Designing a nanobody against a cupin domain

A tyrosine on a loop of the target offers a binder two things at once: an aromatic ring to lie against and a hydroxyl for hydrogen bonding. It belongs to a cupin type-2 domain-containing protein, and the binder was a nanobody of 123 residues. All structures and binding effects described here came from computation, and none has been tested at the bench.

Target sequence: MEIRRLDRANLTPAYGILGERLQPWDALNAPFEGAWCVISGGGESTPHSHHEYEIFIAMAGRSTLVVDGTSHEFIAGDIVQLPPGCTHKVVNDHQEDFEYYGIWWDSDMSDAFLARHHKEKA

Starting nanobody: QVQLQESGGGLVQAGGSLRVSCAASGRTSSDYNMAWFRQAPGKEREFLAAMIWGPYRLYGDSVRGRFTISRDYAKNSVDLQLDGLRPEDTAVYYCAAVALSAEPDRIENVDYWGQGTQVTVSS

The predicted pose of the binder on its target:
Amino acid sequence: MEIRRLDRANLTPAYGILGERLQPWDALNAPFEGAWCVISGGGESTPHSHHEYEIFIAMAGRSTLVVDGTSHEFIAGDIVQLPPGCTHKVVNDHQEDFEYYGIWWDSDMSDAFLARHHKEKA
Amino acid sequence: QVQLQESGGGLVQAGGSLRVSCAASGRTSSDYNMAWFRQAPGKEREFLAAMIWGPYRLYGDSVRGRFTISRDYAKNSVDLQLDGLRPEDTAVYYCAAVALSAEPDRIENVDYWGQGTQVTVSS
């Protein structure tokens, strides 16, 4: 059992997000990747799309999630399913930071997980 | 220390495809974003693509829509799929490791380079 804690000093800026990646983490050995993400007060993420399936889990604060041009309230406690290929961004018009976790996966990550079990038979 | 090894280069006809791969030694993916550059004869190295946080990808304008960066989780490699190749794509293709806090599309921000793999596109 291992615990990792967010260290705001180590957040990496990209696409209007301050983030800390979950991987690499050998003990996790998951068929998904993830990151803790922070949108500063008054900030927003750059819109983007990708083929990976993704969920967002809001941890603290309030924001607006824009998906394919449609705005949705996105607040602490919400879990959002993002379809592959949708264009999305997170907008924080509030003074407090907005914090969420992103978890994403695709078939290649699933195949890699299954392949690790097959290597044990060789 | 980070060591980067490219593979998959070769000769291909115009309109064809190749896949180049970059393997990193050690556990470097937590400390670096991975990028691809190329250098044609007589030119400076040109940014092609980078991966940031898995779902985020940057592409240079000259290759957007034709090249796709991806991670092979079984090999722990970062790959660049080269589609719709043209003679002007002939170059040495370099893998690069860039610190997480730095912009990956700038040559001066690269901490480690691979040896390069030659891609030659015939007319």

Residues are numbered sequentially along each chain, without an antibody numbering scheme. The tyrosine is the target's Tyr15, and the starting nanobody met it with Tyr56, Arg57 and Leu58 of CDR2. In the same loop, Trp53 and Pro55 lay against the target's Trp104. From the framework, Tyr73 hydrogen-bonded to the target's Glu33. Each round altered the best design so far, the incumbent, and was judged against it.

Round 1 combined P55T and R57N in CDR2, which presumably made the binder inferior to the incumbent. Pro55 had packed against the target's His50 and Trp104, while Arg57 had formed a salt bridge with Glu52 and a backbone hydrogen bond to Tyr15. The variant could not be placed with confidence. It gave up both a rigid ring and a positive charge, and either could have been responsible.

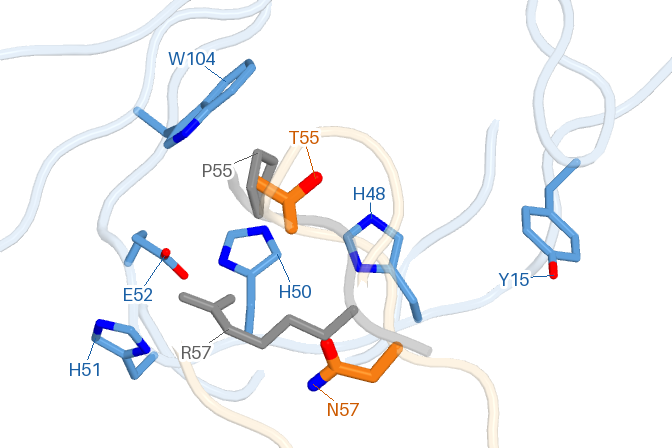
P55T and R57N near target Tyr15, His50, Glu52 and Trp104, with old side chains gray, new ones orange and target residues blue. In every panel, a dashed line is a polar contact in that particular model; the description keeps to bonds found in a majority of the models.

In round 2, R57H was predicted to be binding-neutral, and the incumbent stayed. Histidine is polar but shorter than arginine and usually uncharged, so it would be a weak substitute in the salt bridge to the target's Glu52. With no reliable pose, the contacts could not explain the tie.

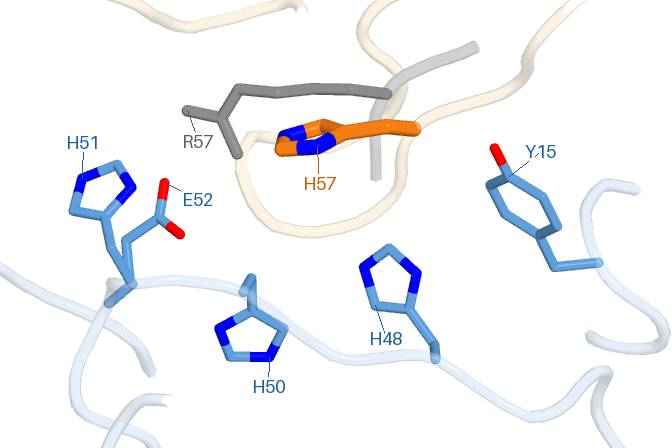
R57H beside target Tyr15, His50, His51 and Glu52.

Round 3 tried W53L, which according to the prediction made the binder no better or worse at holding the target. In CDR2, Trp53 had covered the target's Ile17, Gly19, Arg21 and Trp104. Leucine kept Ile17 and Gly19, lost the other two and reached Ala14. A smaller hydrophobic group apparently served on this strand surface too, but tryptophan was retained.

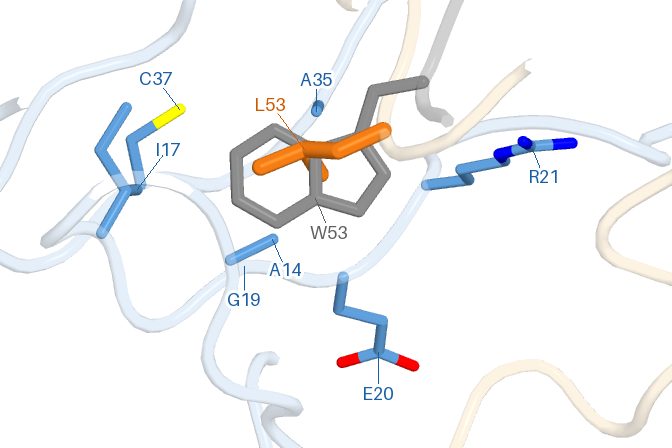
W53L against target Ala14, Ile17, Gly19 and Arg21.

R57V, in round 4, made predicted binding weaker. Valine is short and nonpolar and cannot pair with the target's Glu52 as arginine had, and no dependable pose emerged. Since histidine had been tolerated, the position may favor a polar side chain with some reach, even without a full charge.

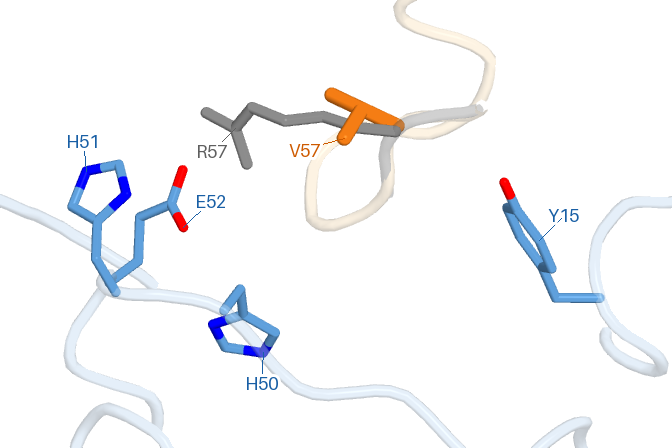
R57V laid onto the incumbent's pose, near target Tyr15, His50, His51 and Glu52.

The R57W and L100F form of round 5 was expected to grip the target less tightly. Large aromatic groups replaced the arginine that paired with the target's Glu52 and the CDR3 leucine that rested on Thr12. The binder's placement was uncertain. The loss fitted a preference for polarity at position 57, though the phenylalanine may have contributed.

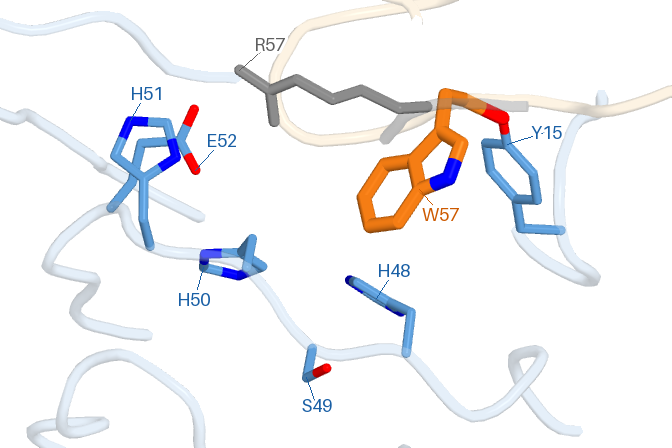
R57W among target Tyr15, His48, His50 and Glu52.

When L58I went into the binder in round 6, predicted affinity held, and the change was not adopted. Leu58 of CDR2 had leaned on the target's Tyr15. Isoleucine has the same size and hydrophobic character, which may account for the tie, but its contacts could not be established.

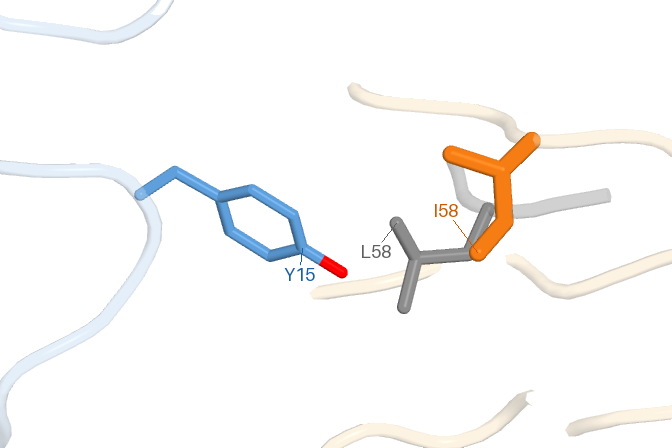
L58I next to target Tyr15.

Round 7 brought S30Y and Y56G, which presumably made the binder superior to the incumbent, and both were carried forward. In CDR1, Ser30 had touched only the target's Pro24, whereas tyrosine spread over Gln23 as well. In CDR2, Tyr56 had packed on Tyr15, Ile17 and His48, and glycine made no lasting contact. The binder also shifted: its Asn33 gained a hydrogen bond to Tyr15, its Arg27 reached Pro24 and its Trp53 reached Ala14. Removing one ring may have let it settle while the new ring added surface, but neither change was tested alone.

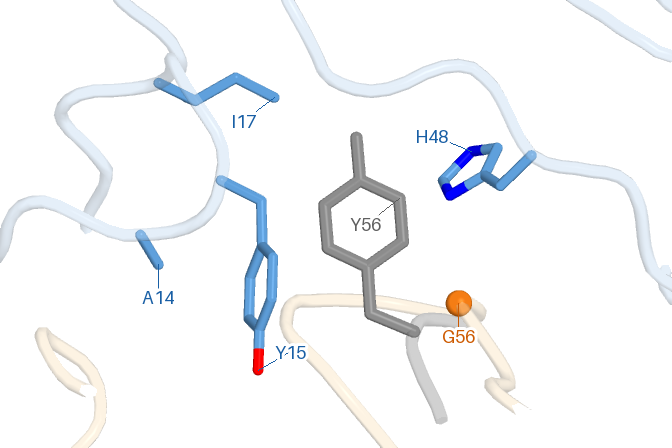
Y56G with target Ala14, Tyr15, Ile17 and His48.

In round 8, P55S with L100Q was a large predicted loss for binding. Pro55 had by then been nestled against the target's His50, Glu52 and Trp104, and Leu100 still lay on Thr12. Both replacements were polar, and the model found no convincing arrangement. Serine would offer less packing surface and a looser backbone than proline, although the pairing left its share unclear.

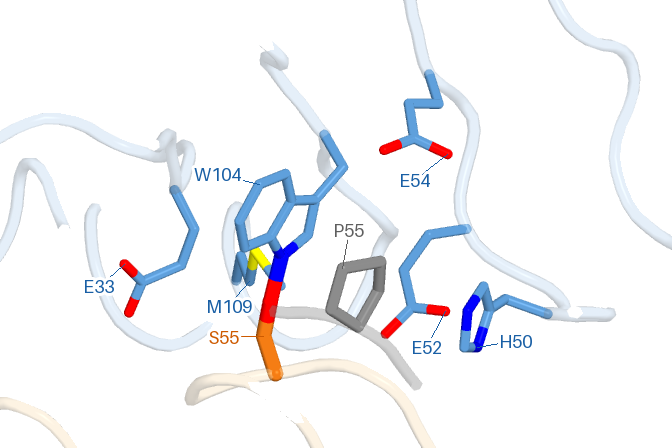
P55S near target His50, Glu52 and Trp104.

Round 9 tested P55V alone, and according to the prediction it made the binder much worse at holding the target. Valine is hydrophobic and close to proline in size, yet the fit against the target's His50, Glu52 and Trp104 gave way to an uncertain pose. Together with the threonine and serine variants, this suggested that proline's ring mattered, probably by fixing the bend of CDR2.

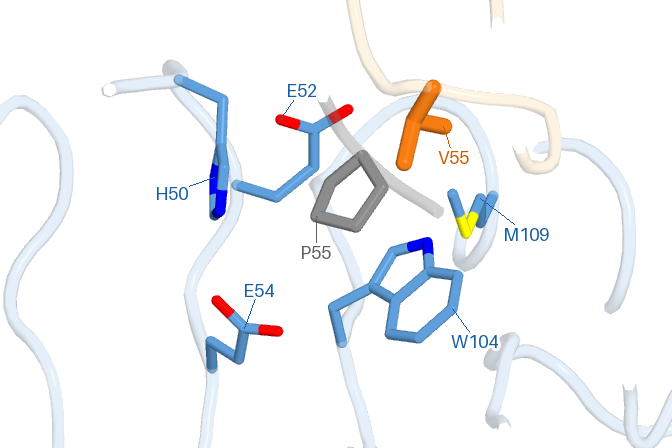
P55V near target His50, Glu52, Glu54 and Trp104.

Y30Q and P104V, in round 10, made predicted binding no different, and neither was kept. The binder's Tyr30 had covered the target's Gln23 and Pro24, and its Pro104, in CDR3, had touched Tyr15. Neither replacement held a steady contact, and Arg27 left Pro24. New packing may have compensated, with the binder's Arg57 on His51, its Tyr73 on Gln23 and its Leu100 on Ala14.

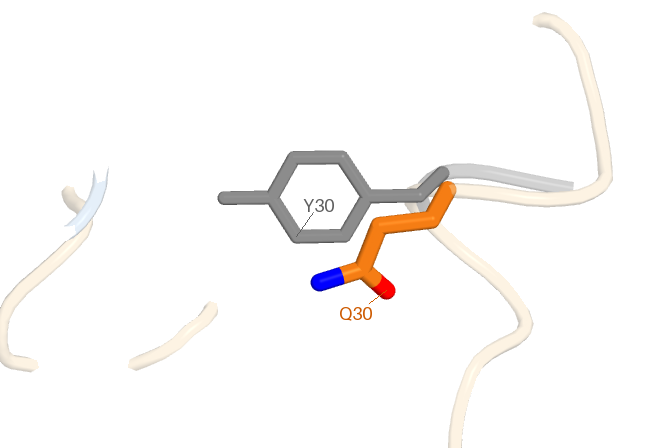
Y30Q, with the old binder laid onto the new pose and no target residue close enough to draw.

The L100N form of round 11 was modelled to grip the target more tightly and became the incumbent. Leucine had rested on the target's Thr12, while the more compact asparagine sat against Ala14. The binder's Arg57 gained packing on His51 and a salt bridge to Asp106. These gains apparently outweighed two drawbacks: the binder's Pro104 left Tyr15, and its Arg27 came near the target's like-charged Arg4. Much of the benefit may therefore have arisen away from the changed residue.

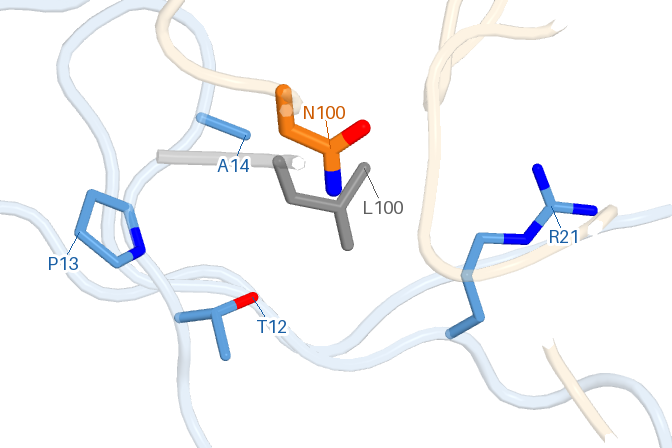
L100N beside target Thr12, Pro13, Ala14 and Arg21.

When Y30D was introduced in round 12, predicted affinity fell sharply. In the incumbent, Tyr30 lay across the target's Arg21, Gln23 and Pro24. Aspartate might have seemed a natural partner for that arginine, but no trustworthy pose resulted. Neutral serine and glutamine had been workable here in earlier designs, so the trouble may have been a short, charged group that is costly to strip of water.

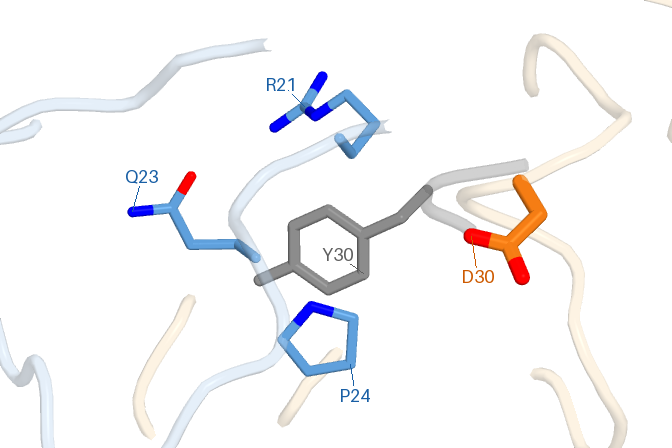
Y30D laid onto the incumbent's pose, by target Arg21, Gln23 and Pro24.

Round 13 paired I52R with G56R, presumably leaving the binder far inferior to the incumbent. Ile52 of CDR2 had packed on the target's Tyr15, and the backbone of Gly56 had by then formed a hydrogen bond to Glu52. The variant had no clear placement. Two long, positive side chains beside Arg57 could have crowded the loop or repelled one another, despite the acidic target residue nearby.

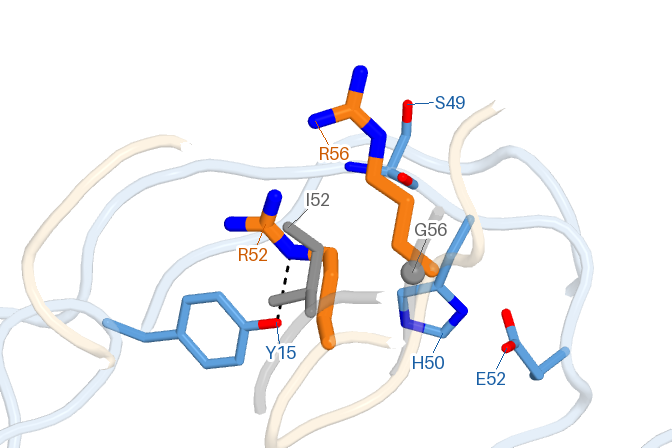
G56R and I52R near target Tyr15, Ser49, His50 and Glu52.

In round 14, Y30D with G56H was a heavy loss for computed binding. The changes removed the ring lying on the target's Arg21, Gln23 and Pro24 and added bulk where the binder's backbone met Glu52. The pose was again unresolved. Because Y30D had been so damaging alone, little could be learned about the histidine.

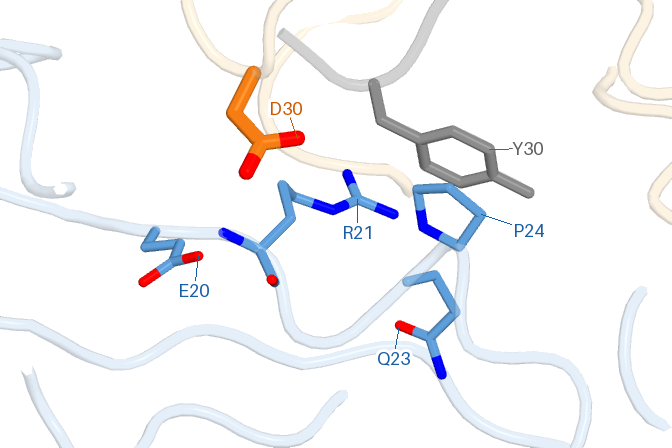
Y30D laid onto the incumbent's pose, near target Glu20, Arg21, Gln23 and Pro24.

Round 15 introduced N33D and I52Y, which according to the prediction made the binder much better at holding the target, and both were kept. In CDR1, Asp33 preserved asparagine's hydrogen bond to the target's Tyr15 and also packed against it. A carboxylate is a strong acceptor for a tyrosine hydroxyl, which may have helped. Tyr52 only grazed Tyr15, where isoleucine had packed.

Elsewhere, the binder's Ser101 settled on Ala14 and Tyr15 as Asn100 left Ala14, and its Thr28 replaced Arg27 on Pro24. Arg27 also moved clear of the target's Arg4, easing a likely repulsion. The credit could not be divided between the two changes.

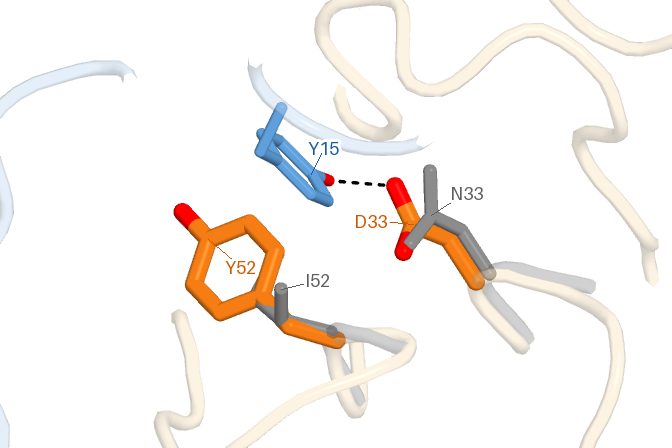
N33D and I52Y around target Tyr15.

Y52V and G54L, in round 16, made predicted binding far weaker. Val52 packed on the target's Tyr15 more fully than tyrosine had, and Leu54 contacted Ile17 and Trp104, where glycine had just brushed Trp104. The binder's Pro55 gained a backbone hydrogen bond to His48, and its Arg27 displaced Thr28 on Pro24. However, its Trp53 lost Ile17 and Ala35. Leucine may have taken space that the tryptophan needed, though the valine could also have contributed.

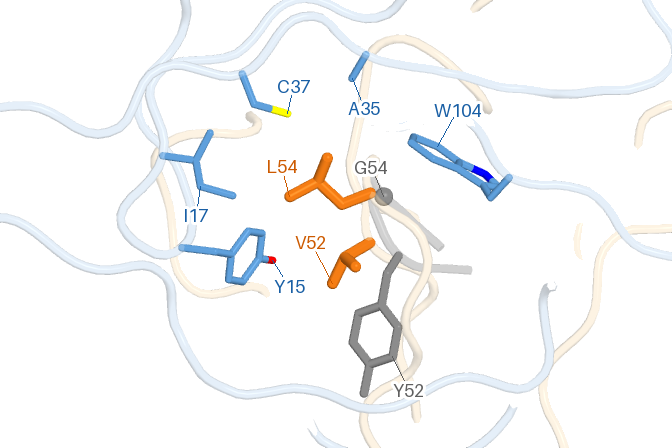
G54L and Y52V with target Tyr15, Ile17, Ala35 and Trp104.

The best design overall was that of round 15, carrying S30Y, N33D, I52Y, Y56G and L100N. It was predicted to bind far better than the starting nanobody, and its interface was modelled with confidence.

Final nanobody: QVQLQESGGGLVQAGGSLRVSCAASGRTSYDYDMAWFRQAPGKEREFLAAMYWGPGRLYGDSVRGRFTISRDYAKNSVDLQLDGLRPEDTAVYYCAAVANSAEPDRIENVDYWGQGTQVTVSS

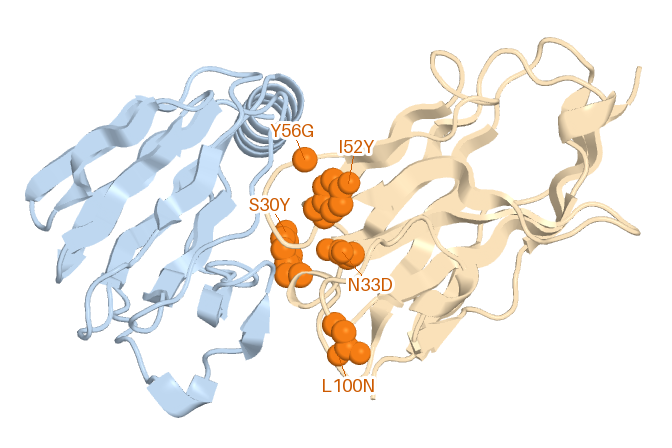
The whole final complex, with the target pale blue, the binder pale orange and side chains that differ from the start as orange spheres.

For this target, the predictions favored a binder that met Tyr15 with a hydrogen-bond acceptor at position 33, best aspartate accompanied by Tyr52, and with a compact Ser101 beside Asn100. They favored a hydrophobic residue at 53 over the target's Ile17 and Gly19, proline at 55 against His50 and Trp104, and arginine at 57 near the acidic Glu52 and Asp106. Glycine at 56 lent its backbone to Glu52, and a neutral tyrosine at 30 covered Arg21, Gln23 and Pro24. The binder's Tyr73, never varied, kept its hydrogen bond to Glu33.

The predictions disfavored replacing Pro55, or placing aspartate at 30 or valine at 57. On the weaker evidence of paired changes, they also argued against bulk at 54 and extra arginines at 52 and 56.